The target was a bacterial RNA 2',3'-cyclic phosphodiesterase.

Target sequence: MRLFFAIPVPDDVKISLCNAVDRLAPIASGVAWRKRDQLHITLAFLGEVAPLILPHVTAAADRVCATLPPFVCRAYGLGVFGTKRMPTTLWAGVDPSPELDLLHEQLWLELEKYGLKKKTSDFRPHITLGRCRSKTNNRNLVRATENDGEIEFGDWTVKGVTLYESRLTPHGALHRRLNQSPLLG

Starting nanobody, numbered sequentially along its chain: QVQLVESGGGMVQPGGSLRLSCAASGFTVSDAFMSWVRRAPGKGPEWVSYIGAKGGPTIYADSVKGRFTISRDNAKNTLYLQMNSLKPEDTALYYCARLGTSKTRQGNYWGQGTQVTVSS

The two are predicted to dock like this:
């Protein structure tokens, strides 16, 4: 099973994010845009996980979330990963959050007990809006994020962490919710 | 190679003061969102304070507001936590952390911690 943990984004914030995408799409080239129902903040990519360990994965998330209180999350601003001419990823920003960093770190400490390993040491919370094709010039997209990217998308109270299964289809990835672990601290 | 090295912990009586230091290398502290986090014995981690990039806002947990002050010295590339009016419930391992954010293109990083013990 291909699994990841995420913070879900509420509908009003998703609408605001989609409005920004609609304004940017005409000036972008070769971007695979995320669907509204795929907008999220990734906490942990687990990759391929044996179905037999799924109960341990869900229990680990439940234990971590039980120790941490609900917190406010804010989506603000636009940016890119990659180069100024050839970005790889367009994203909406997530304000710096010690609660998100704690949650990410504590979650991986528990998951490592079951042989799961981080794919990268860096955690840079964001909401991916689109993936840019390689060798495509998107300098105008990057300029738009620099000049007009100070957009308030909204804030919300994070009350839990969602475990998703990701399945690849000819029409892109589909996400199925497997578990929700409430923040109870 | 990022490093955060905390110091200044120790034992102190209730009502006392300590100043924690976090020496940073491999990045510029003033360009990052920095935080202090603590872990009390038998408890989960709790954020204490954080400071935004380039003299951005300072923010405090309710439990320490008015008693603790976060600051930084850009010339020394060092983060500080001034802790006044210390209470037994402030006893914890205190970590210096750089917060992960796509906005600064910096990932998260945690130091090893310095122990603070408030006891009679």

All structures and binding effects described here were predicted by computation, and none was measured.

The first variant changed the binder's CDR3: L to G at position 99, T to S at 101 and N to S at 108. Predicted binding was far weaker than for the starting design, which remained the reference. Binder L99 had rested against target P96, P98 and D101, while N108 had hydrogen-bonded to target E105 and F123. No reliable pose emerged, possibly because glycine removed the leucine's nonpolar surface.

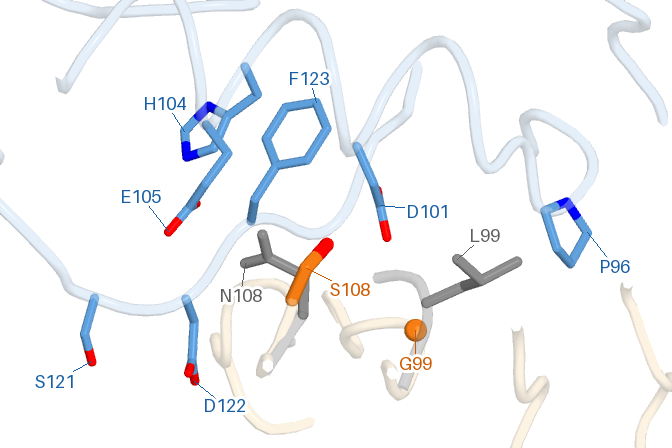
L to G at 99 and N to S at 108 are overlaid on the reference pose, with old side chains gray, new ones orange, and target residues including P96, D101 and F123 blue. These views use one predicted model apiece and draw its polar contacts as dashes; only those that persist from model to model count as bonds in the text.

With T to Q at position 101 and N to Q at 108, predicted affinity fell sharply. Glutamine kept the amide of binder N108 but added a carbon, which may have misaligned its bonds to target E105 and F123.

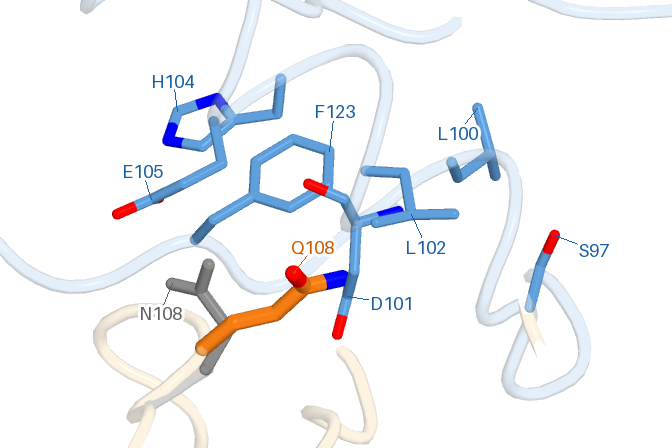
N to Q at 108 is shown near target D101, E105 and F123.

Y to L at position 50 in CDR2, with L to I at 99 and R to S at 105, greatly underperformed in silico. Binder Y50 and L99 had both leaned on target P98. Their replacements were hydrophobic, so shape may have mattered as well as chemistry.

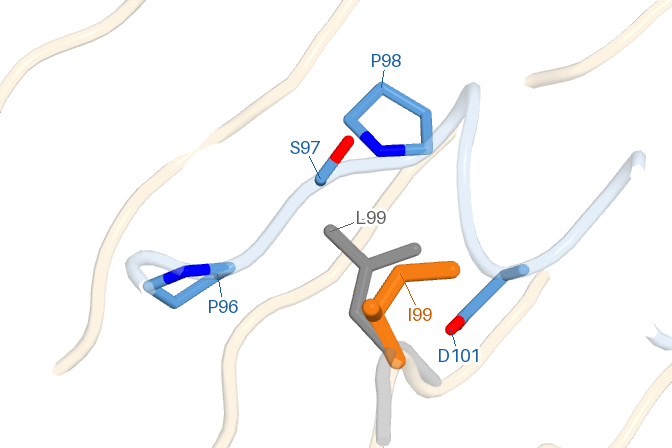
L to I at 99 appears beside target P96, P98 and D101.

For S to G at position 35 in CDR1 and R to F at 98 in CDR3, the predicted effect was strongly negative. The original residues had only grazed target P98 and D101, respectively, so direct contacts did not explain the loss.

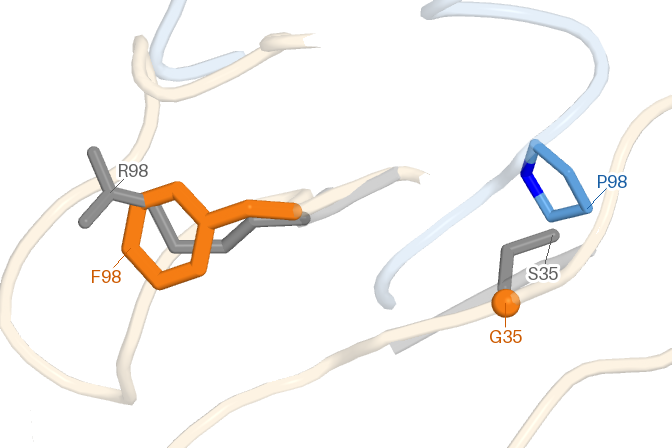
S to G at 35 and R to F at 98 are drawn with target P98.

A variant with L to R at position 99, T to F at 101 and G to Y at 107 was predicted to bind far worse. It put a charge where leucine had met the target's prolines and added rings at lightly contacting positions, perhaps crowding CDR3.

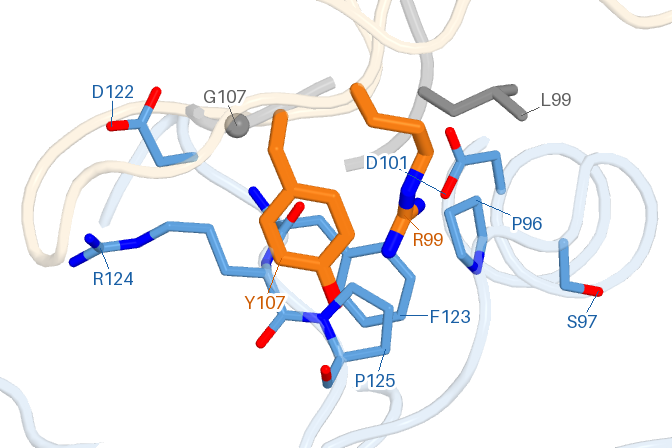
L to R at 99 and G to Y at 107 appear with target P96, D101 and F123.

Changing F to I at position 33, G to V at 100 and R to Q at 105 made predicted binding much weaker. Binder F33, in CDR1, had lain against target P96, and the G100 backbone had hydrogen-bonded to target D101. Branched valine may have restricted the backbone shape behind that bond.

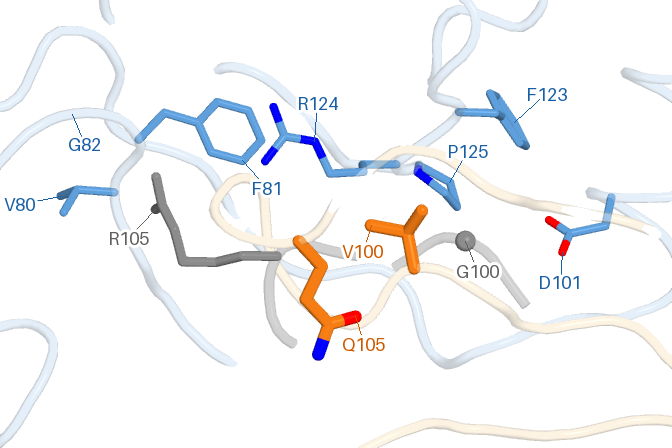
G to V at 100 and R to Q at 105 are shown with target V80, D101 and R124.

Next came F to Y at position 33, K to N at 103 and R to N at 105, and predicted affinity fell steeply. Asparagine could not preserve the salt bridge from binder K103 to target E150, although the added hydroxyl near target P96 could also have contributed.

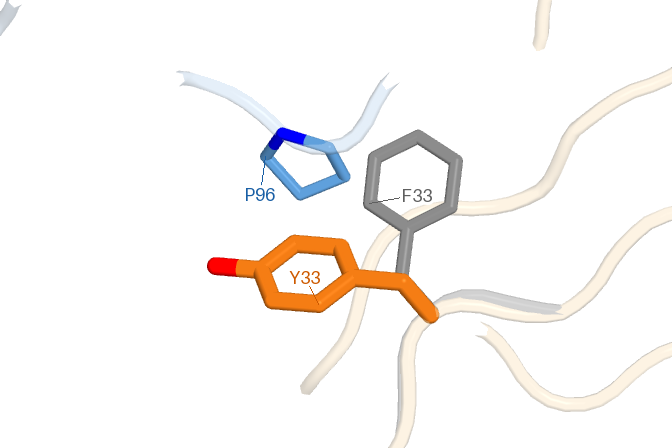
F to Y at 33 is drawn beside target P96.

Pairing F to E at position 33 with T to D at 101 had a large negative predicted effect. Both original residues had bordered target P96, whose nonpolar ring was probably a poor neighbour for carboxylates.

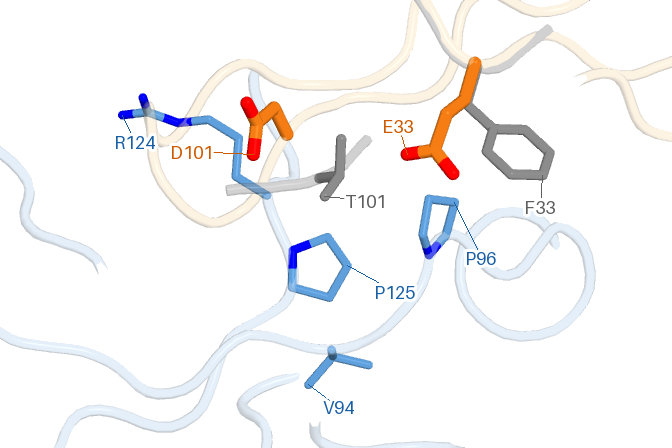
F to E at 33 and T to D at 101 appear near target P96 and P125.

S to A at position 102 with R to V at 105 outperformed the reference in silico, and both changes were carried forward. Alanine gave up a hydrogen bond to the target's P125 backbone but stayed against F81 and W91, aromatic strand residues that plausibly suited a methyl group. Valine made only glancing contact.

The pose also shifted. Binder F33 gained target D95, and Y50 reached the target's S97 and P96 backbone, while framework P45 and W47 lost packing on the target helix. Neither change could be credited alone.

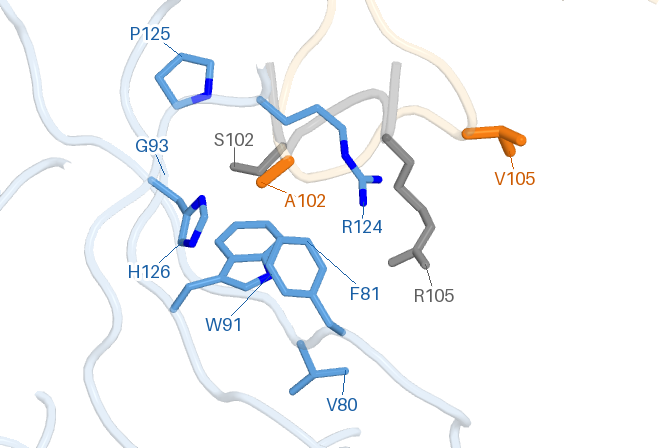
S to A at 102 and R to V at 105 are shown with target F81, W91 and R124.

On this new reference, K to F at position 54, K to I at 103 and G to N at 107 gave far weaker predicted binding. Binder K54, in CDR2, had lacked a steady partner. Likelier causes were losing the K103 salt bridge to target E150 or disturbing the G107 backbone bond to target D122.

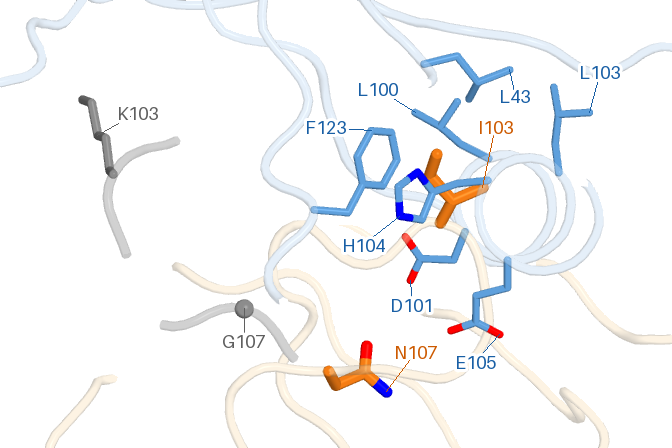
K to I at 103 and G to N at 107 appear with target D101, E105 and F123.

A to S at position 102 together with N to S at 108 underperformed badly in silico. Binder A102 had sat against target F81 and W91, and N108 had hydrogen-bonded to target D101. Without a dependable pose, the effects at these two sites could not be separated.

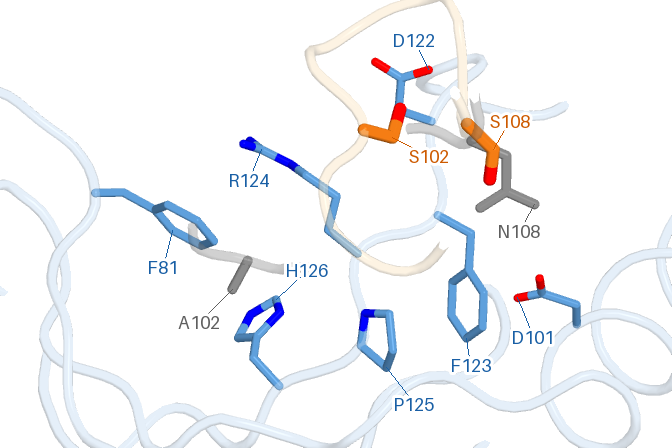
A to S at 102 and N to S at 108 are drawn with target F81, D101 and F123.

After T to E at position 104 and V to D at 105, predicted affinity fell a long way. The binder's T104 backbone had bonded to target R124. Although acids can pair with arginine, nearby target D122 may have repelled them.

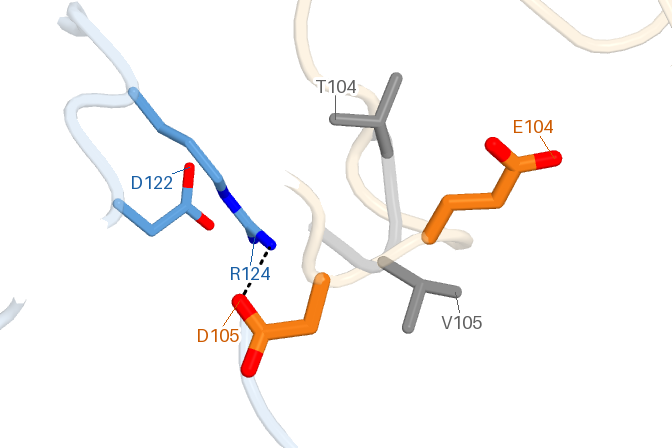
T to E at 104 and V to D at 105 appear beside target D122 and R124.

T to S at position 101, V to R at 105 and N to S at 108 produced a variant predicted to bind far better, which became the reference. The restored binder R105 hydrogen-bonded to the backbone of target V80 and G82, something valine's side chain could not do. Binder S108 kept the bond to target D101 and added packing and a backbone-to-backbone bond with F123, while binder S101 touched the target only lightly.

The pose moved again, giving up the added F33 and Y50 contacts as the framework regained target E99, L102 and Q106. The smaller serine at 108 may have let CDR3 settle closer, but it had also appeared in two much weaker predictions, so any benefit seemed to depend on its neighbours.

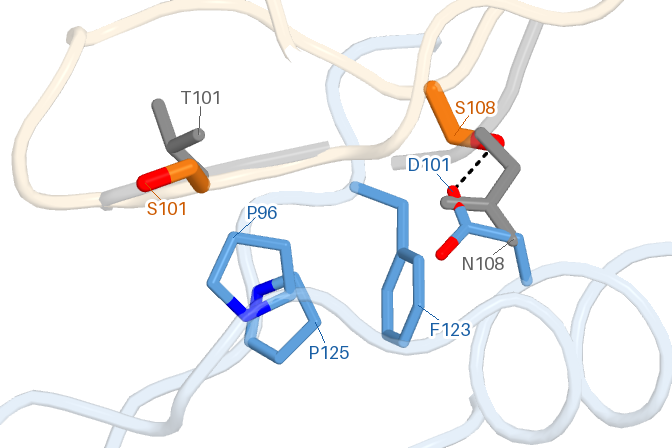
T to S at 101 and N to S at 108 are shown with target P96, D101 and F123, the earlier binder overlaid on the variant's pose.

The predicted effect of L to G at position 99, S to T at 101 and Q to G at 106 was strongly negative. Binder L99 had covered target P96, S97, P98 and D101, whereas the other two made little contact, pointing to the missing leucine as the likeliest cause.

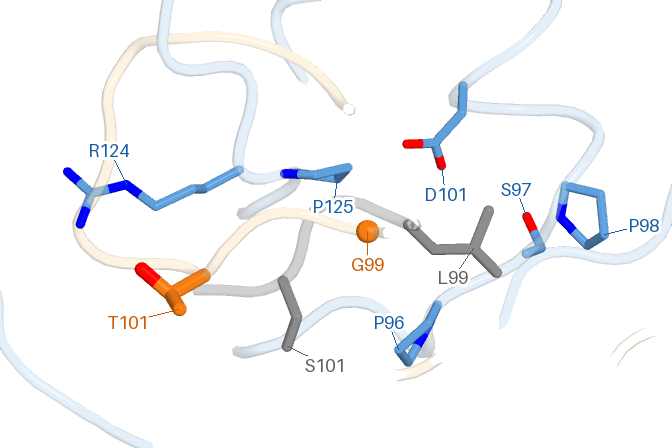
L to G at 99 and S to T at 101 appear near target P96, P98 and D101.

L to G at position 99 and Q to G at 106, with S101 retained, also left predicted binding far weaker. Threonine was therefore not needed for the loss. Besides removing packing, the two glycines may have made CDR3 too flexible.

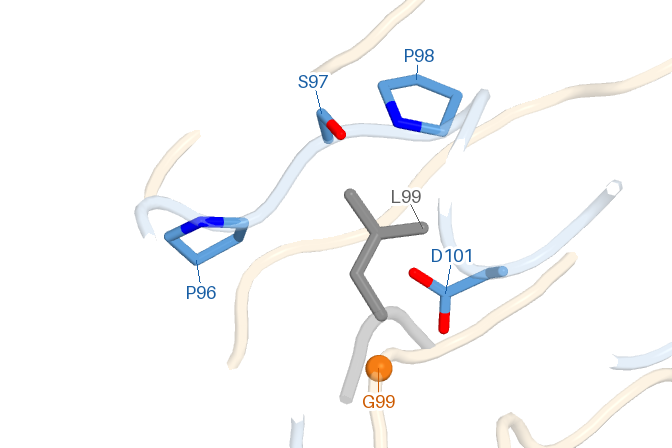
L to G at 99 is drawn with target P96, S97, P98 and D101.

With Y to M at position 50 and G to K at 107, predicted affinity was essentially unchanged, and the reference was kept. Methionine preserved the contact with target P98, and lysine lay against target D122 and R124 in place of glycine's backbone bond. Binder R105 came close to the like-charged target R124, possibly offsetting any gain.

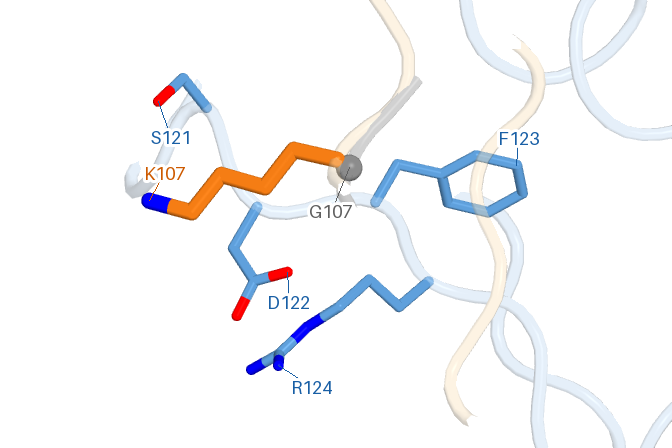
G to K at 107 is shown beside target D122 and R124.

G to M at position 100, R to D at 105 and G to W at 107 underperformed by a wide margin in silico. Aspartate could not donate arginine's hydrogen bonds to target V80 and G82. The bulky replacements for glycine may also have disrupted backbone bonds to target D101 and D122.

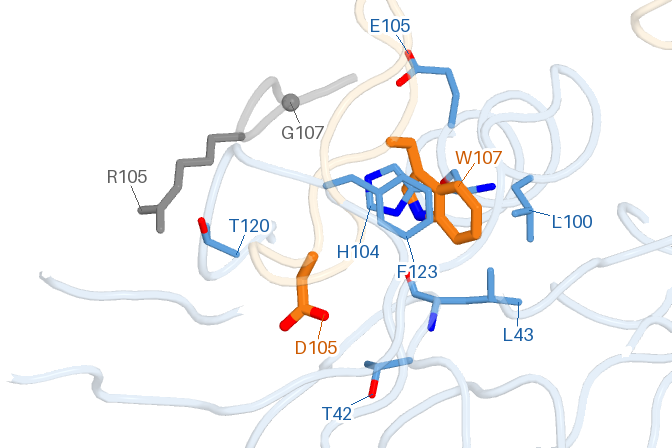
R to D at 105 and G to W at 107 appear with target H104, E105 and F123.

A variant carrying A to S at position 102, K to R at 103 and Q to G at 106 was predicted to bind worse. Serine regained its bond to the target's P125 backbone but lost packing with H126, and binder R105 lost its bond to target V80. New packing of binder R103 against target Y76 and W91 apparently did not compensate. This milder loss with G106 present suggested that removing L99 had driven the larger ones.

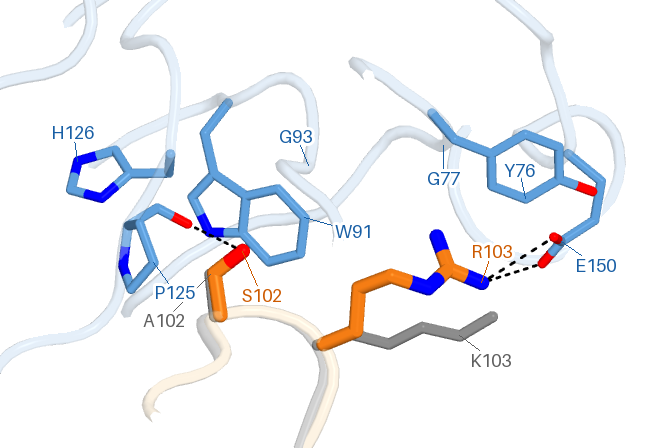
A to S at 102 and K to R at 103 are drawn with target Y76, W91, P125 and H126.

The best design overall differed from the start by T to S at position 101, S to A at 102 and N to S at 108, and its predicted binding was far stronger.

Final sequence: QVQLVESGGGMVQPGGSLRLSCAASGFTVSDAFMSWVRRAPGKGPEWVSYIGAKGGPTIYADSVKGRFTISRDNAKNTLYLQMNSLKPEDTALYYCARLGSAKTRQGSYWGQGTQVTVSS

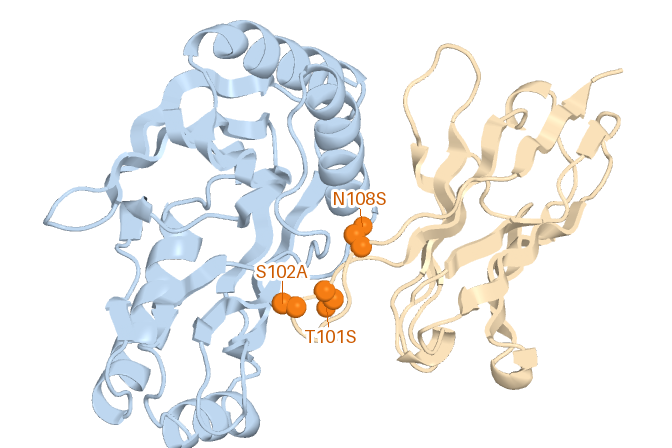
The final complex is shown with the target pale blue, the binder pale orange and side chains that differ from the start as orange spheres.

Against this target, the predictions favored nonpolar cover for its P96 and P98, supplied by binder F33, Y50 and especially L99, with methionine tolerated at 50 in one combination. Framework V37, P45, W47 and W110 added hydrophobic packing along the target helix from E99 to Q106.

In CDR3, they favored a combination: small, nonpolar A102 against target F81, W91 and H126, R105 donating hydrogen bonds to the target's V80 and G82 backbone, and small, polar S108 meeting target D101 and F123, with serine at binder position 101. Binder G100 and G107 supplied backbone bonds, although lysine was accommodated at 107. The predictions disfavored variants that replaced L99, enlarged G100, put aromatic rings at 107, or introduced acids at binder positions 33, 101, 104 or 105. Because every variant combined changes, these preferences for single positions remained inferences.